# Swapping residues in an antibody against corrinoid adenosyltransferase

The starting design is an antibody Fv that sits against helices and loops of a corrinoid adenosyltransferase from Bacilli. Every structure and outcome here comes from computation, with no assay behind it.

Target: MKVYTKGGDKGKTSLIGGKRVNKGNKRVEAYGTTDEINSQVGLSICEVKELRNSQELVAELTEVQNYLFDCGTDLANVSDEMPFMITSEHIKWLEDRIDGHTEKLPKIERFILPGGNKASCQLHIARTITRRAERAVASLIEEEEIPTDAFKFLNRLSDYFFVVARLANVLGEEEEHFYERSKIVFH

Starting design: VH: EVQLVESGPALVKPTQTLTLTCSFSGFPDPSEVGGISWIRQPPGKALEWLALISTGDDSEYITYSSSLKTRLTISKDTSKSQVVLTMTNMDPVDTATYYCARDYYYEARQTLYFDLWGRGTLVTVSS VL: QPVLTQPPSASGTPGQRVTISCSGSSSNFDGLEISWYQQVPGTAPKLLIYGNYNQPSGVPDRFSGSKSATSASLAISGLQSEDEADYYCAAFDLGGNSFHVFGGGTKLTVL

Modelled complex:
């Protein structure tokens, strides 16, 4: 049964008829959200390349775009006959980048508001879209097998975007914006 | 080894003020403790969060349970590696085991969770 | 009324898979990070799951977490007699009236 050929004729019945329609929508949502992340990373690169000493970060974000394409392919893969493209090595790659950047960043002692220069703001948007993709994949865990490494990759990728959003502010000599809850802190 | 130890009176009379101390030790850098929360549990009942204080050098977050904030004061003494909780006007319904816990700051997710707990100290409020 | 609602009890037999739910009543639940704690009677709670899905070092793989827009779940696979305990979900809410809130707890009995 081809999903899109019968979906047209039986679309209303499938939407009314149960979990299978909901599962299909959630998987399509997860794949589509990875495409949205990738587009946001492309926009972020446009801003990052204008910062001083940004060449290495631009190359890194470009590689993330390649991995996001692979991640989306794995999430769309329903055949189980194809090897998954995202592996534990891709997750380790993210962890190594996070660790390396974190060593160079100022320690933070307070909650941060997303902000600063345009590059940082764009990377924070990528972060929040990545968390939405992660939630979409997580909603499938109870009902079907999911590509585990793709899920772990998305989990770690949101951490990566937080770190490079901070790095973008450092490269652009911009201060972090801290959350101030004056009625709690001053009382 | 990293430890949190609660200390304070086992028995308190109604209307008295309770003072509890959380002593933390075994951390390579005391400033990396991050935050200490107090949680209580009445016998046979659920966990209830009470208060949080950050233990960092230059900043201080203090926040309280909204229902109890008028009765609670939390403070720190970094020279002693201690956090102190004071709760005024004790009542028999405040009988509980009181725990301190490290409130770990997961920076990239900007969230907190309790990754290390003390053993707790039982406080009975009775005339 | 509590923000996080758990069933008061759950049960299973050794080897079975059991899930414990945690339902959020607030509109921002979708964005909250959920943690799970195990409390063996007479002992302090112990962290099982943080960040909705993550296991700290030393927690067996048979404990797993999941999250949706309105609920979270703790799953225990290959149930063992030592899993008999109380289980609490908790949320951190930076914008909430209280930074932390616990669910009411679920007593798991292993038959």
């Amino acid at each position: 049964m081809k999903v899109y050929t019968k979906g047209g004729d039986k679309g209303k019945t499938s939407l009314i008829g149960g979990k299978r329609v909901n599962k299909g929508n959630k998987r399509v949502e997860a794949y589509g959200t990875t495409d949205e992340i990738n587009s946001q990373v492309g926009l972020s690169i446009c801003e990052v390349k204008e910062l001083r000493n940004s060449q290495e970060l631009v190359a890194e974000l470009t590689e993330v775009q390649n991995y996001l394409f692979d991640c989306g392919t794995d999430l769309a893969n329903v055949s189980d006959e194809m090897p998954f493209m995202i592996t534990s090595e891709h997750i380790k790659w993210l962890e190594d980048r996070i660790d390396g950047h974190t060593e160079k960043l100022p320690k933070i002692e307070r909650f941060i508001l997303p902000g600063g220069n345009k590059a940082s703001c764009q990377l924070h948007i990528a972060r929040t879209i990545t968390r939405r993709a992660e939630r979409a994949v997580a909603s499938l865990i109870e009902e079907e097998e999911i590509p585990t490494d793709a899920f772990k990759f998305l989990n770690r990728l949101s951490d990566y975007f937080f770190v490079v959003a901070r790095l973008a502010n450092v490269l652009g000599e911009e201060e972090e914006h801290f959350y101030e809850r004056s009625k709690i802190v001053f009382h | 080894e990293v430890q949190l130890v609660e200390s304070g009176p086992a028995l308190v009379k109604p209307t008295q003020t309770l003072t509890l101390t959380c002593s933390f030790s075994g951390f390579p850098d005391p400033s990396e403790v991050g935050g200490i929360s107090w949680i209580r549990q009445p016998p046979g009942k659920a966990l209830e969060w009470l208060a949080l204080i950050s233990t960092g050098d230059d900043s201080e977050y203090i926040t309280y349970s909204s229902s109890l904030k008028t009765r609670l004061t939390i403070s720190k003494d970094t020279s002693k590696s201690q956090v102190v909780l004071t709760m005024t006007n004790m009542d028999p319904v405040d009988t509980a085991t009181y725990y301190c816990a490290r409130d770990y700051y997961y920076e990239a997710r900007q969230t907190l969770y309790f990754d290390l707990w003390g053993r707790g100290t039982l406080v009975t409020v009775s005339s | 009324q509590p923000v996080l609602t758990q069933p008061p009890s759950a049960s299973g037999t050794p080897g079975q898979r059991v899930t414990i739910s945690c339902s959020g009543s607030s509109s921002n639940f979708d964005g909250l990070e959920i943690s799970w704690y195990q409390q063996v009677p007479g002992t302090a709670p112990k962290l099982l799951i943080y960040g909705n899905y993550n296991q700290p070092s030393g927690v067996p793989d048979r404990f797993s977490g999941s999250k949706s827009a309105t609920s979270a779940s703790l799953a225990i696979s290959g149930l063992q007699s030592e899993d008999e305990a109380d289980y609490y979900c908790a949320a951190f809410d930076l914008g909430g009236n209280s930074f932390h809130v616990f669910g009411g707890g679920t007593k798991l009995t292993v038959l």

Numbering runs sequentially along each chain. Antibody residues are marked heavy or light, and unmarked residues belong to the target.

CDR-H3 lies across the middle of the site. Heavy Q110 rests against F111, I112 and F162, while heavy R109 forms salt bridges with E134 and D159. CDR-H2 and CDR-L3 also meet F111 and reach the target's C-terminal tail. Along a neighboring helix, light E33 pairs with R131, and light Y53 covers E134 and A138.

Each round is compared with the best design so far, and its swaps are kept only if it comes out ahead.

## Round 1: heavy L112M

Heavy L112M, in CDR-H3, is expected to reduce affinity. Leucine leans on F111, but methionine finds no steady partner, and the salt bridge from heavy E107 to R166 disappears. A branched side chain may sit more firmly here than a flexible one.

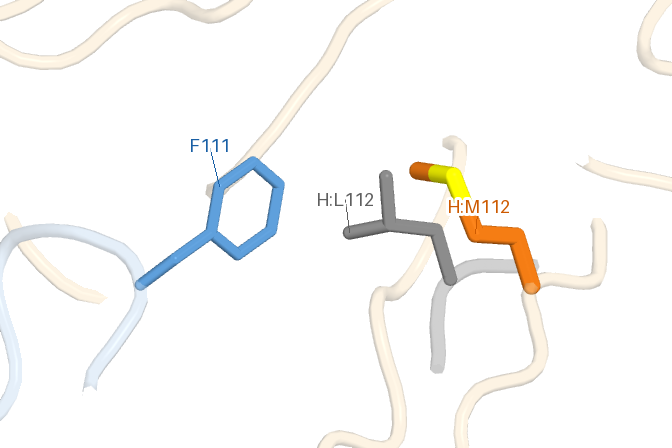
Heavy L112M beside F111, with the old side chain gray, the new one orange and target residues blue. These views use one predicted model apiece and draw its polar contacts as dashes; the discussion ignores those that don't recur across predictions.

## Round 2: heavy Y105L

Predicted binding is about the same with heavy Y105L, in CDR-H3. Leucine gives up tyrosine's hydrogen bond to the R110 backbone but still touches F111, so the nonpolar contact may be what matters. Tyrosine stays.

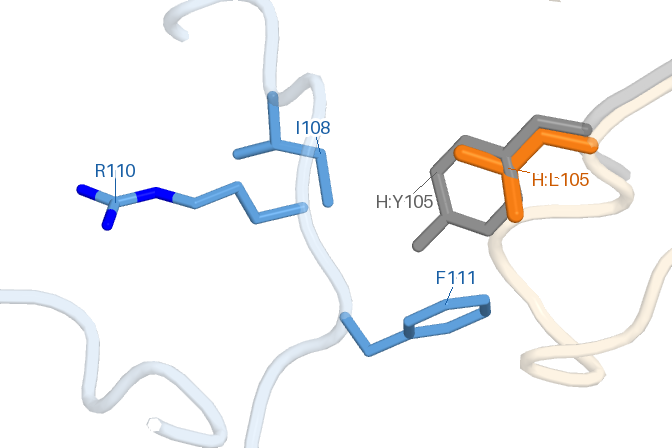
Heavy Y105L with I108, R110 and F111.

## Round 3: light L94I

Light L94I, in CDR-L3, leaves expected affinity essentially unchanged. Isoleucine fits against F111 and Y179 as leucine does, and losing a backbone hydrogen bond to R181 carries no evident cost.

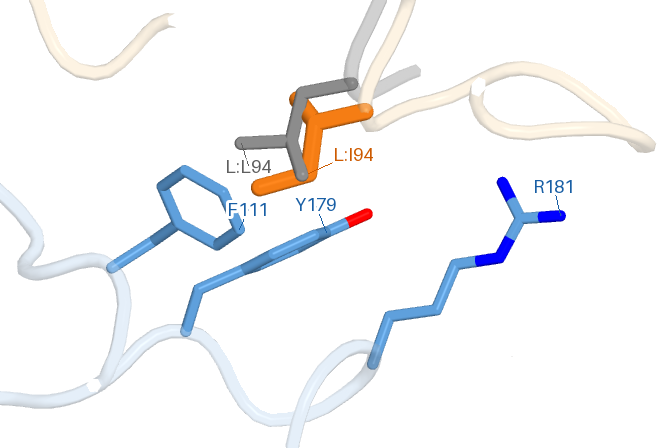
Light L94I with F111, Y179 and R181.

## Round 4: light G96P

Light G96P comes out ahead in the prediction and is carried forward. This CDR-L3 residue loses its backbone hydrogen bond to R181, and proline only grazes Y179 and R181. The pose shifts: heavy S54 gains a hydrogen bond to the V185 backbone, while heavy Y105 loses its bond to R110. Proline may stiffen the loop in a useful shape, since its own contacts don't explain the gain.

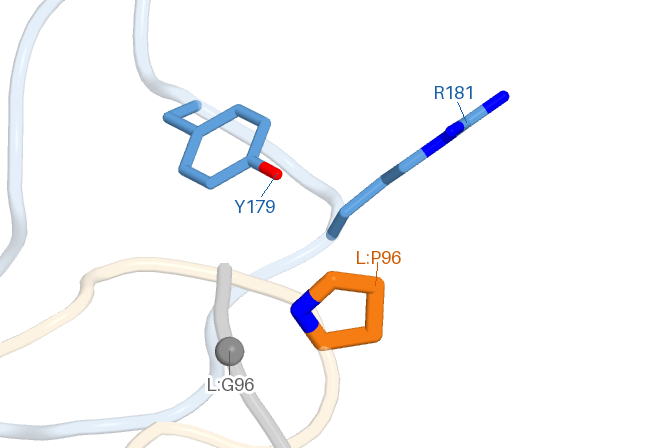
Light G96P near Y179 and R181, with the old binder laid onto the new pose.

## Round 5: heavy Q110V

Heavy Q110V is predicted to diminish binding sharply. Glutamine at this CDR-H3 position contacts F111, I112 and F162 and hydrogen-bonds to the I112 backbone. With valine, the complex cannot be placed reliably. Its short, nonpolar side chain probably lacks both the reach and the bonding group this spot calls for.

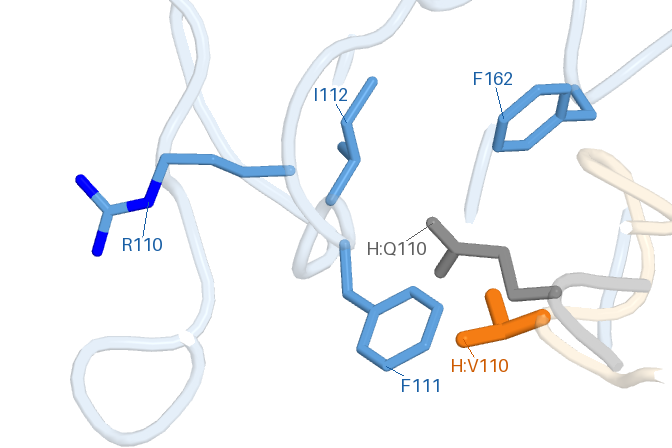
Heavy Q110V with R110, F111, I112 and F162.

## Round 6: heavy E60V

The prediction hardly moves for heavy E60V, in CDR-H2. Glutamate only brushes V185 and valine makes no lasting contact, which suggests a peripheral position.

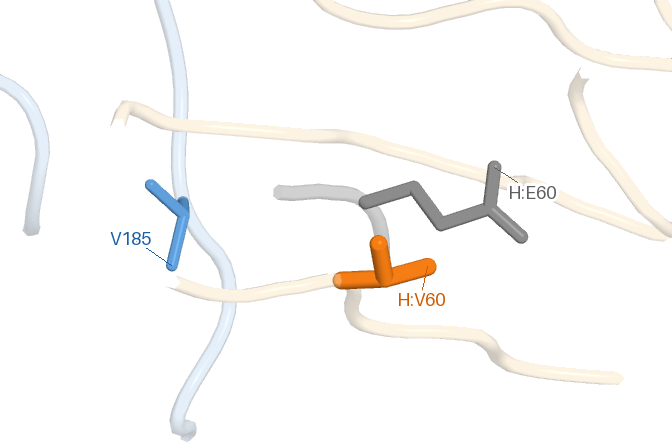
Heavy E60V near V185.

## Round 7: light L94M

Light L94M is neither a better nor a poorer predicted binder. Methionine keeps the contacts with F111 and Y179, so this CDR-L3 position seems to accept several similarly sized hydrophobic residues. Leucine stays.

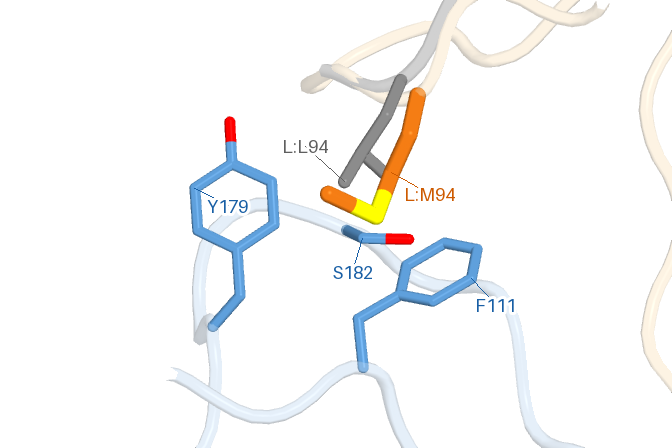
Light L94M with F111, Y179 and S182.

## Round 8: heavy Y105L

Tried again with light P96 in place, heavy Y105L is expected to enhance affinity and is kept. In this pose tyrosine touches F111 and F186 and has no bond to R110 left to lose. Leucine holds both contacts and adds I108, apparently fitting the hydrophobic cluster better. A swap's value can depend on what has changed around it.

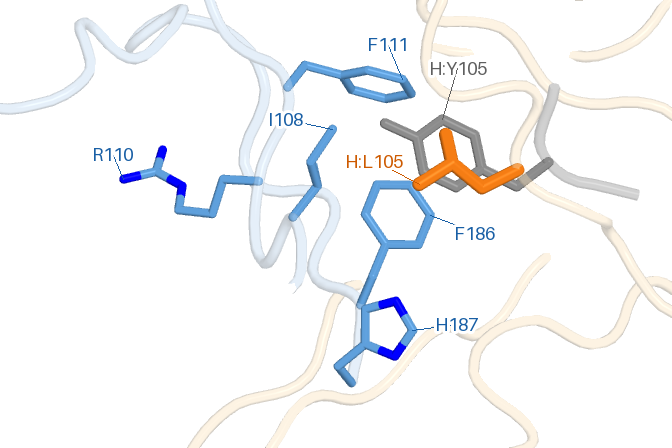
Heavy Y105L with I108, R110, F111, F186 and H187.

## Round 9: heavy L112M

On this background, heavy L112M falls far behind in the prediction. Leucine now rests against F186, whereas methionine merely skims F111. CDR-H2 also loses its hydrogen bonds to V185 and H187, so leucine may help hold the tail in place.

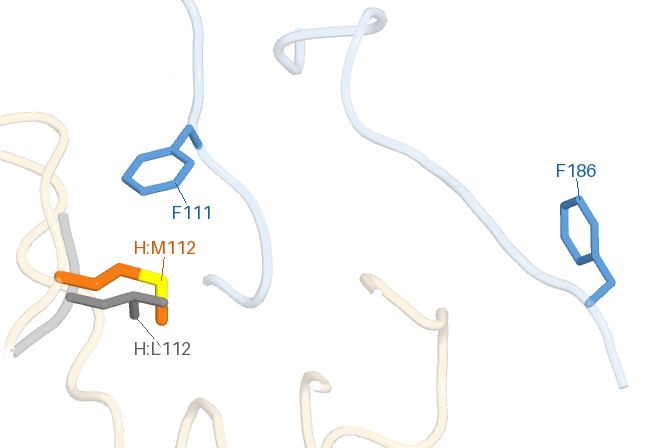
Heavy L112M with F111 and F186.

## Round 10: heavy T55G/Y61V/L105K

Heavy T55G/Y61V/L105K makes a poorer predicted binder. In CDR-H2, glycine gains a backbone hydrogen bond with V185, and valine adds V185 to tyrosine's partners, K183 and I184. Lysine keeps F111 and F186 but trades packing against I108 for a bond to its backbone. A charge in that hydrophobic cluster could be costly, though the swaps cannot be judged separately.

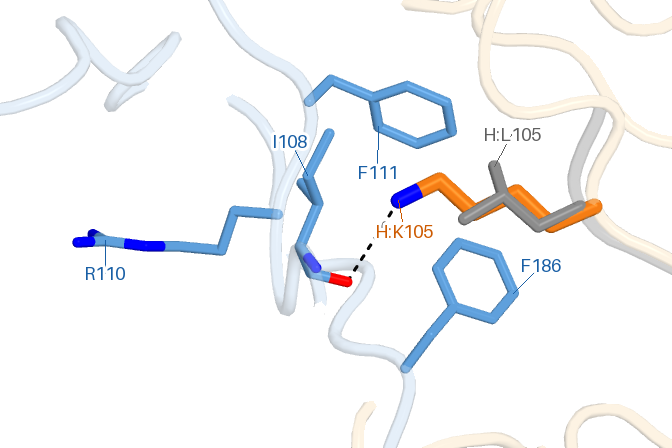
Heavy L105K with I108, R110, F111 and F186.

## Round 11: light F92P

Light F92P, in CDR-L3, is expected to reduce affinity greatly. Phenylalanine lies against F111 and I184, while proline holds neither, and the pose shifts. Removing the ring probably leaves a gap, and proline may also distort the loop.

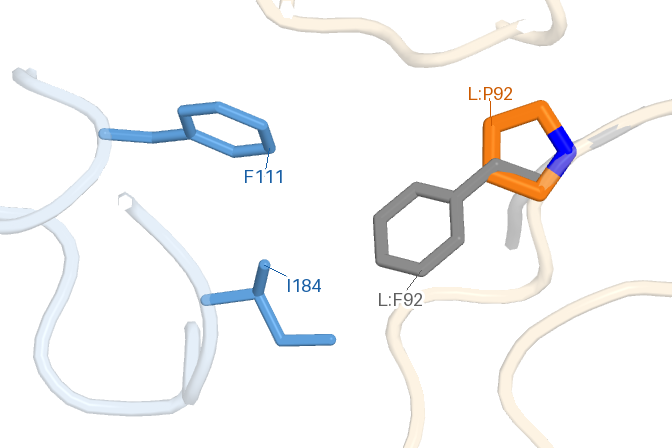
Light F92P with F111 and I184.

## Round 12: heavy T55K/Q110R and light P96S

Together, heavy T55K/Q110R and light P96S come out far behind in the prediction. Arginine loses glutamine's snug fit with F111 and F162 and its bond to I112. Lysine moves from the edge of the tail to graze E109, serine lets go of R181, and the pose shifts. The loss at heavy 110 is a plausible cause, but it is not isolated.

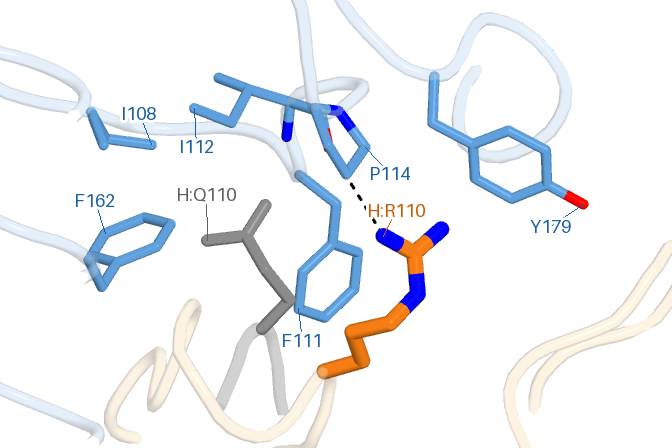
Heavy Q110R with I108, F111, I112, P114, F162 and Y179.

## Round 13: heavy D57E/Y106W/A108S

A much poorer predicted binder results from heavy D57E/Y106W/A108S. In CDR-H2, glutamate loses aspartate's backbone bond with H187. In CDR-H3, tryptophan still hydrogen-bonds to D159 but no longer packs against it, while serine keeps alanine's contacts with D159 and F162 and adds a bond to D159. That extra bond evidently does not offset the combined cost.

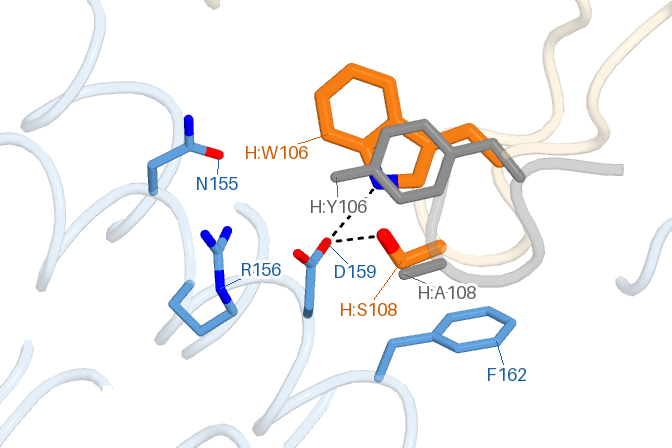
Heavy A108S and Y106W with N155, R156, D159 and F162.

## Round 14: heavy T55S/A108Y and light P96T

Heavy T55S/A108Y with light P96T is predicted to boost binding, and all three swaps are kept. Alanine touches only D159 and F162, whereas tyrosine also reaches I98 and V163 and hydrogen-bonds to T102. Serine stays loosely beside the tail, and threonine contacts R181 more lightly than proline does. Filling the space between helices is the likeliest explanation, though tyrosine is never tested alone.

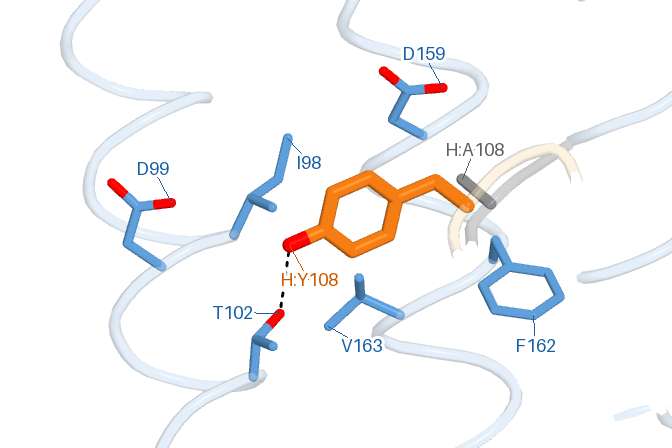
Heavy A108Y with I98, D99, T102, D159, F162 and V163.

## Round 15: light G51Y

Light G51Y, in CDR-L2, is expected to reduce affinity substantially. Glycine sits close to N155, and tyrosine brushes R131, N155, S158 and D159 without settling against any. Heavy R109 works on these same residues and loses its packing with R131, so the ring may crowd it.

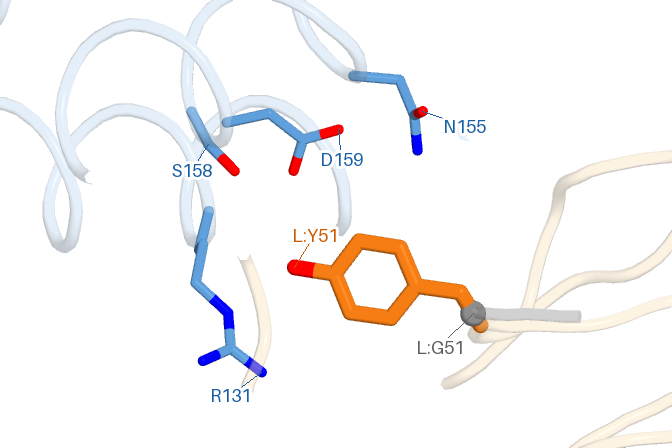
Light G51Y with R131, N155, S158 and D159.

## Round 16: light F92L

Predicted binding drops steeply with light F92L. Leucine still touches F111, but heavy S54 loses its bond to V185 and heavy R109 its bond to S158. The local contact doesn't explain so large a drop; the aromatic ring may brace the surrounding loops.

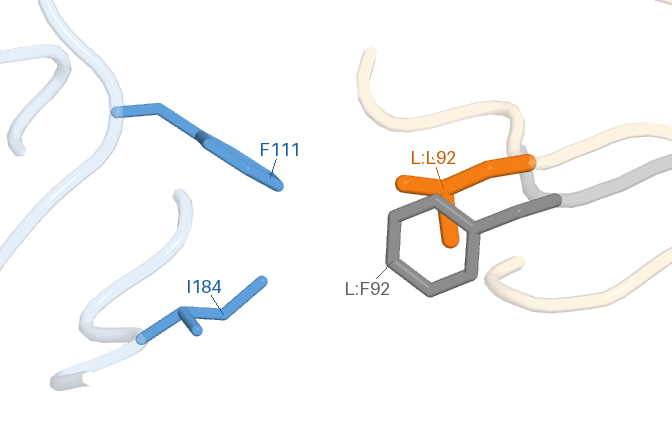
Light F92L with F111 and I184.

## Round 17: heavy E107Q/Q110Y and light Y53L

Heavy E107Q/Q110Y plus light Y53L is a far poorer predicted binder. Heavy Q107 keeps I108 and adds F162, and heavy Y110 preserves its predecessor's contacts, including the I112 bond. In CDR-L2, leucine retains F151 but exchanges E134 and A138 for N155, and the pose shifts. Lost helix coverage or extra bulk in CDR-H3 could be responsible.

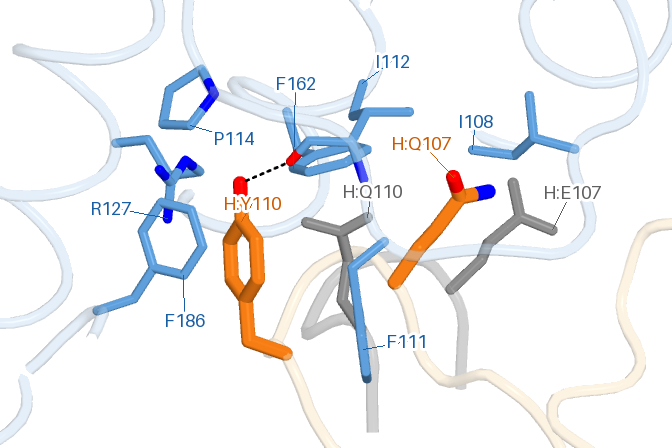
Heavy Q110Y and E107Q with I108, F111, I112, P114, R127, F162 and F186.

## What this target wants

The best design overall comes from round 14 and carries heavy T55S/Y105L/A108Y and light G96T. It is a far better predicted binder than the start, with a confidently modelled interface.

Final design: VH: EVQLVESGPALVKPTQTLTLTCSFSGFPDPSEVGGISWIRQPPGKALEWLALISSGDDSEYITYSSSLKTRLTISKDTSKSQVVLTMTNMDPVDTATYYCARDYLYEYRQTLYFDLWGRGTLVTVSS VL: QPVLTQPPSASGTPGQRVTISCSGSSSNFDGLEISWYQQVPGTAPKLLIYGNYNQPSGVPDRFSGSKSATSASLAISGLQSEDEADYYCAAFDLGTNSFHVFGGGTKLTVL

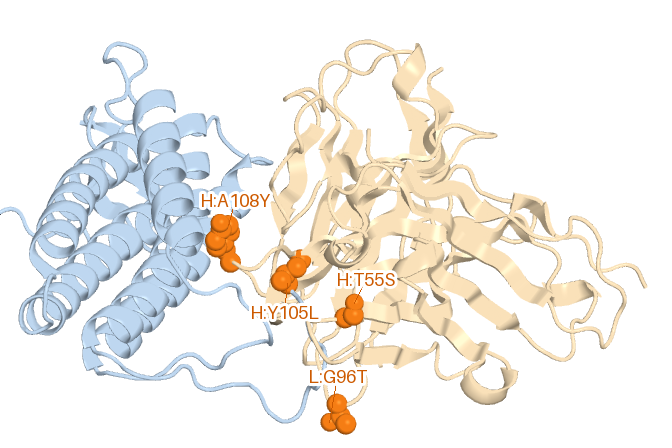
The final complex, with the target pale blue, the binder pale orange and side chains that differ from the start as orange spheres.

The predictions favor hydrophobic cover over F111 and F186: leucine at heavy 105 and 112, phenylalanine at light 92, and a medium-sized nonpolar residue at light 94. They favor glutamine at heavy 110, bonded to the I112 backbone. Tyrosine at heavy 108, reaching I98, T102 and V163, belongs to the best combination, as does threonine at light 96, where proline also improves on glycine.

The polar side of the modelled interface rests on heavy R109 with E134 and D159, heavy Y106 with D159, and light E33 with R131. Light Y53 covers the adjoining helix surface, and heavy S54 holds the tail. None of these is swapped alone, so their importance is inferred from their contacts.

The predictions disfavor methionine at heavy 112, valine at heavy 110, loss of the ring at light 92 and bulk at light 51. Positive charges at heavy 105 and 110 are also suspect, though they appear only in combinations.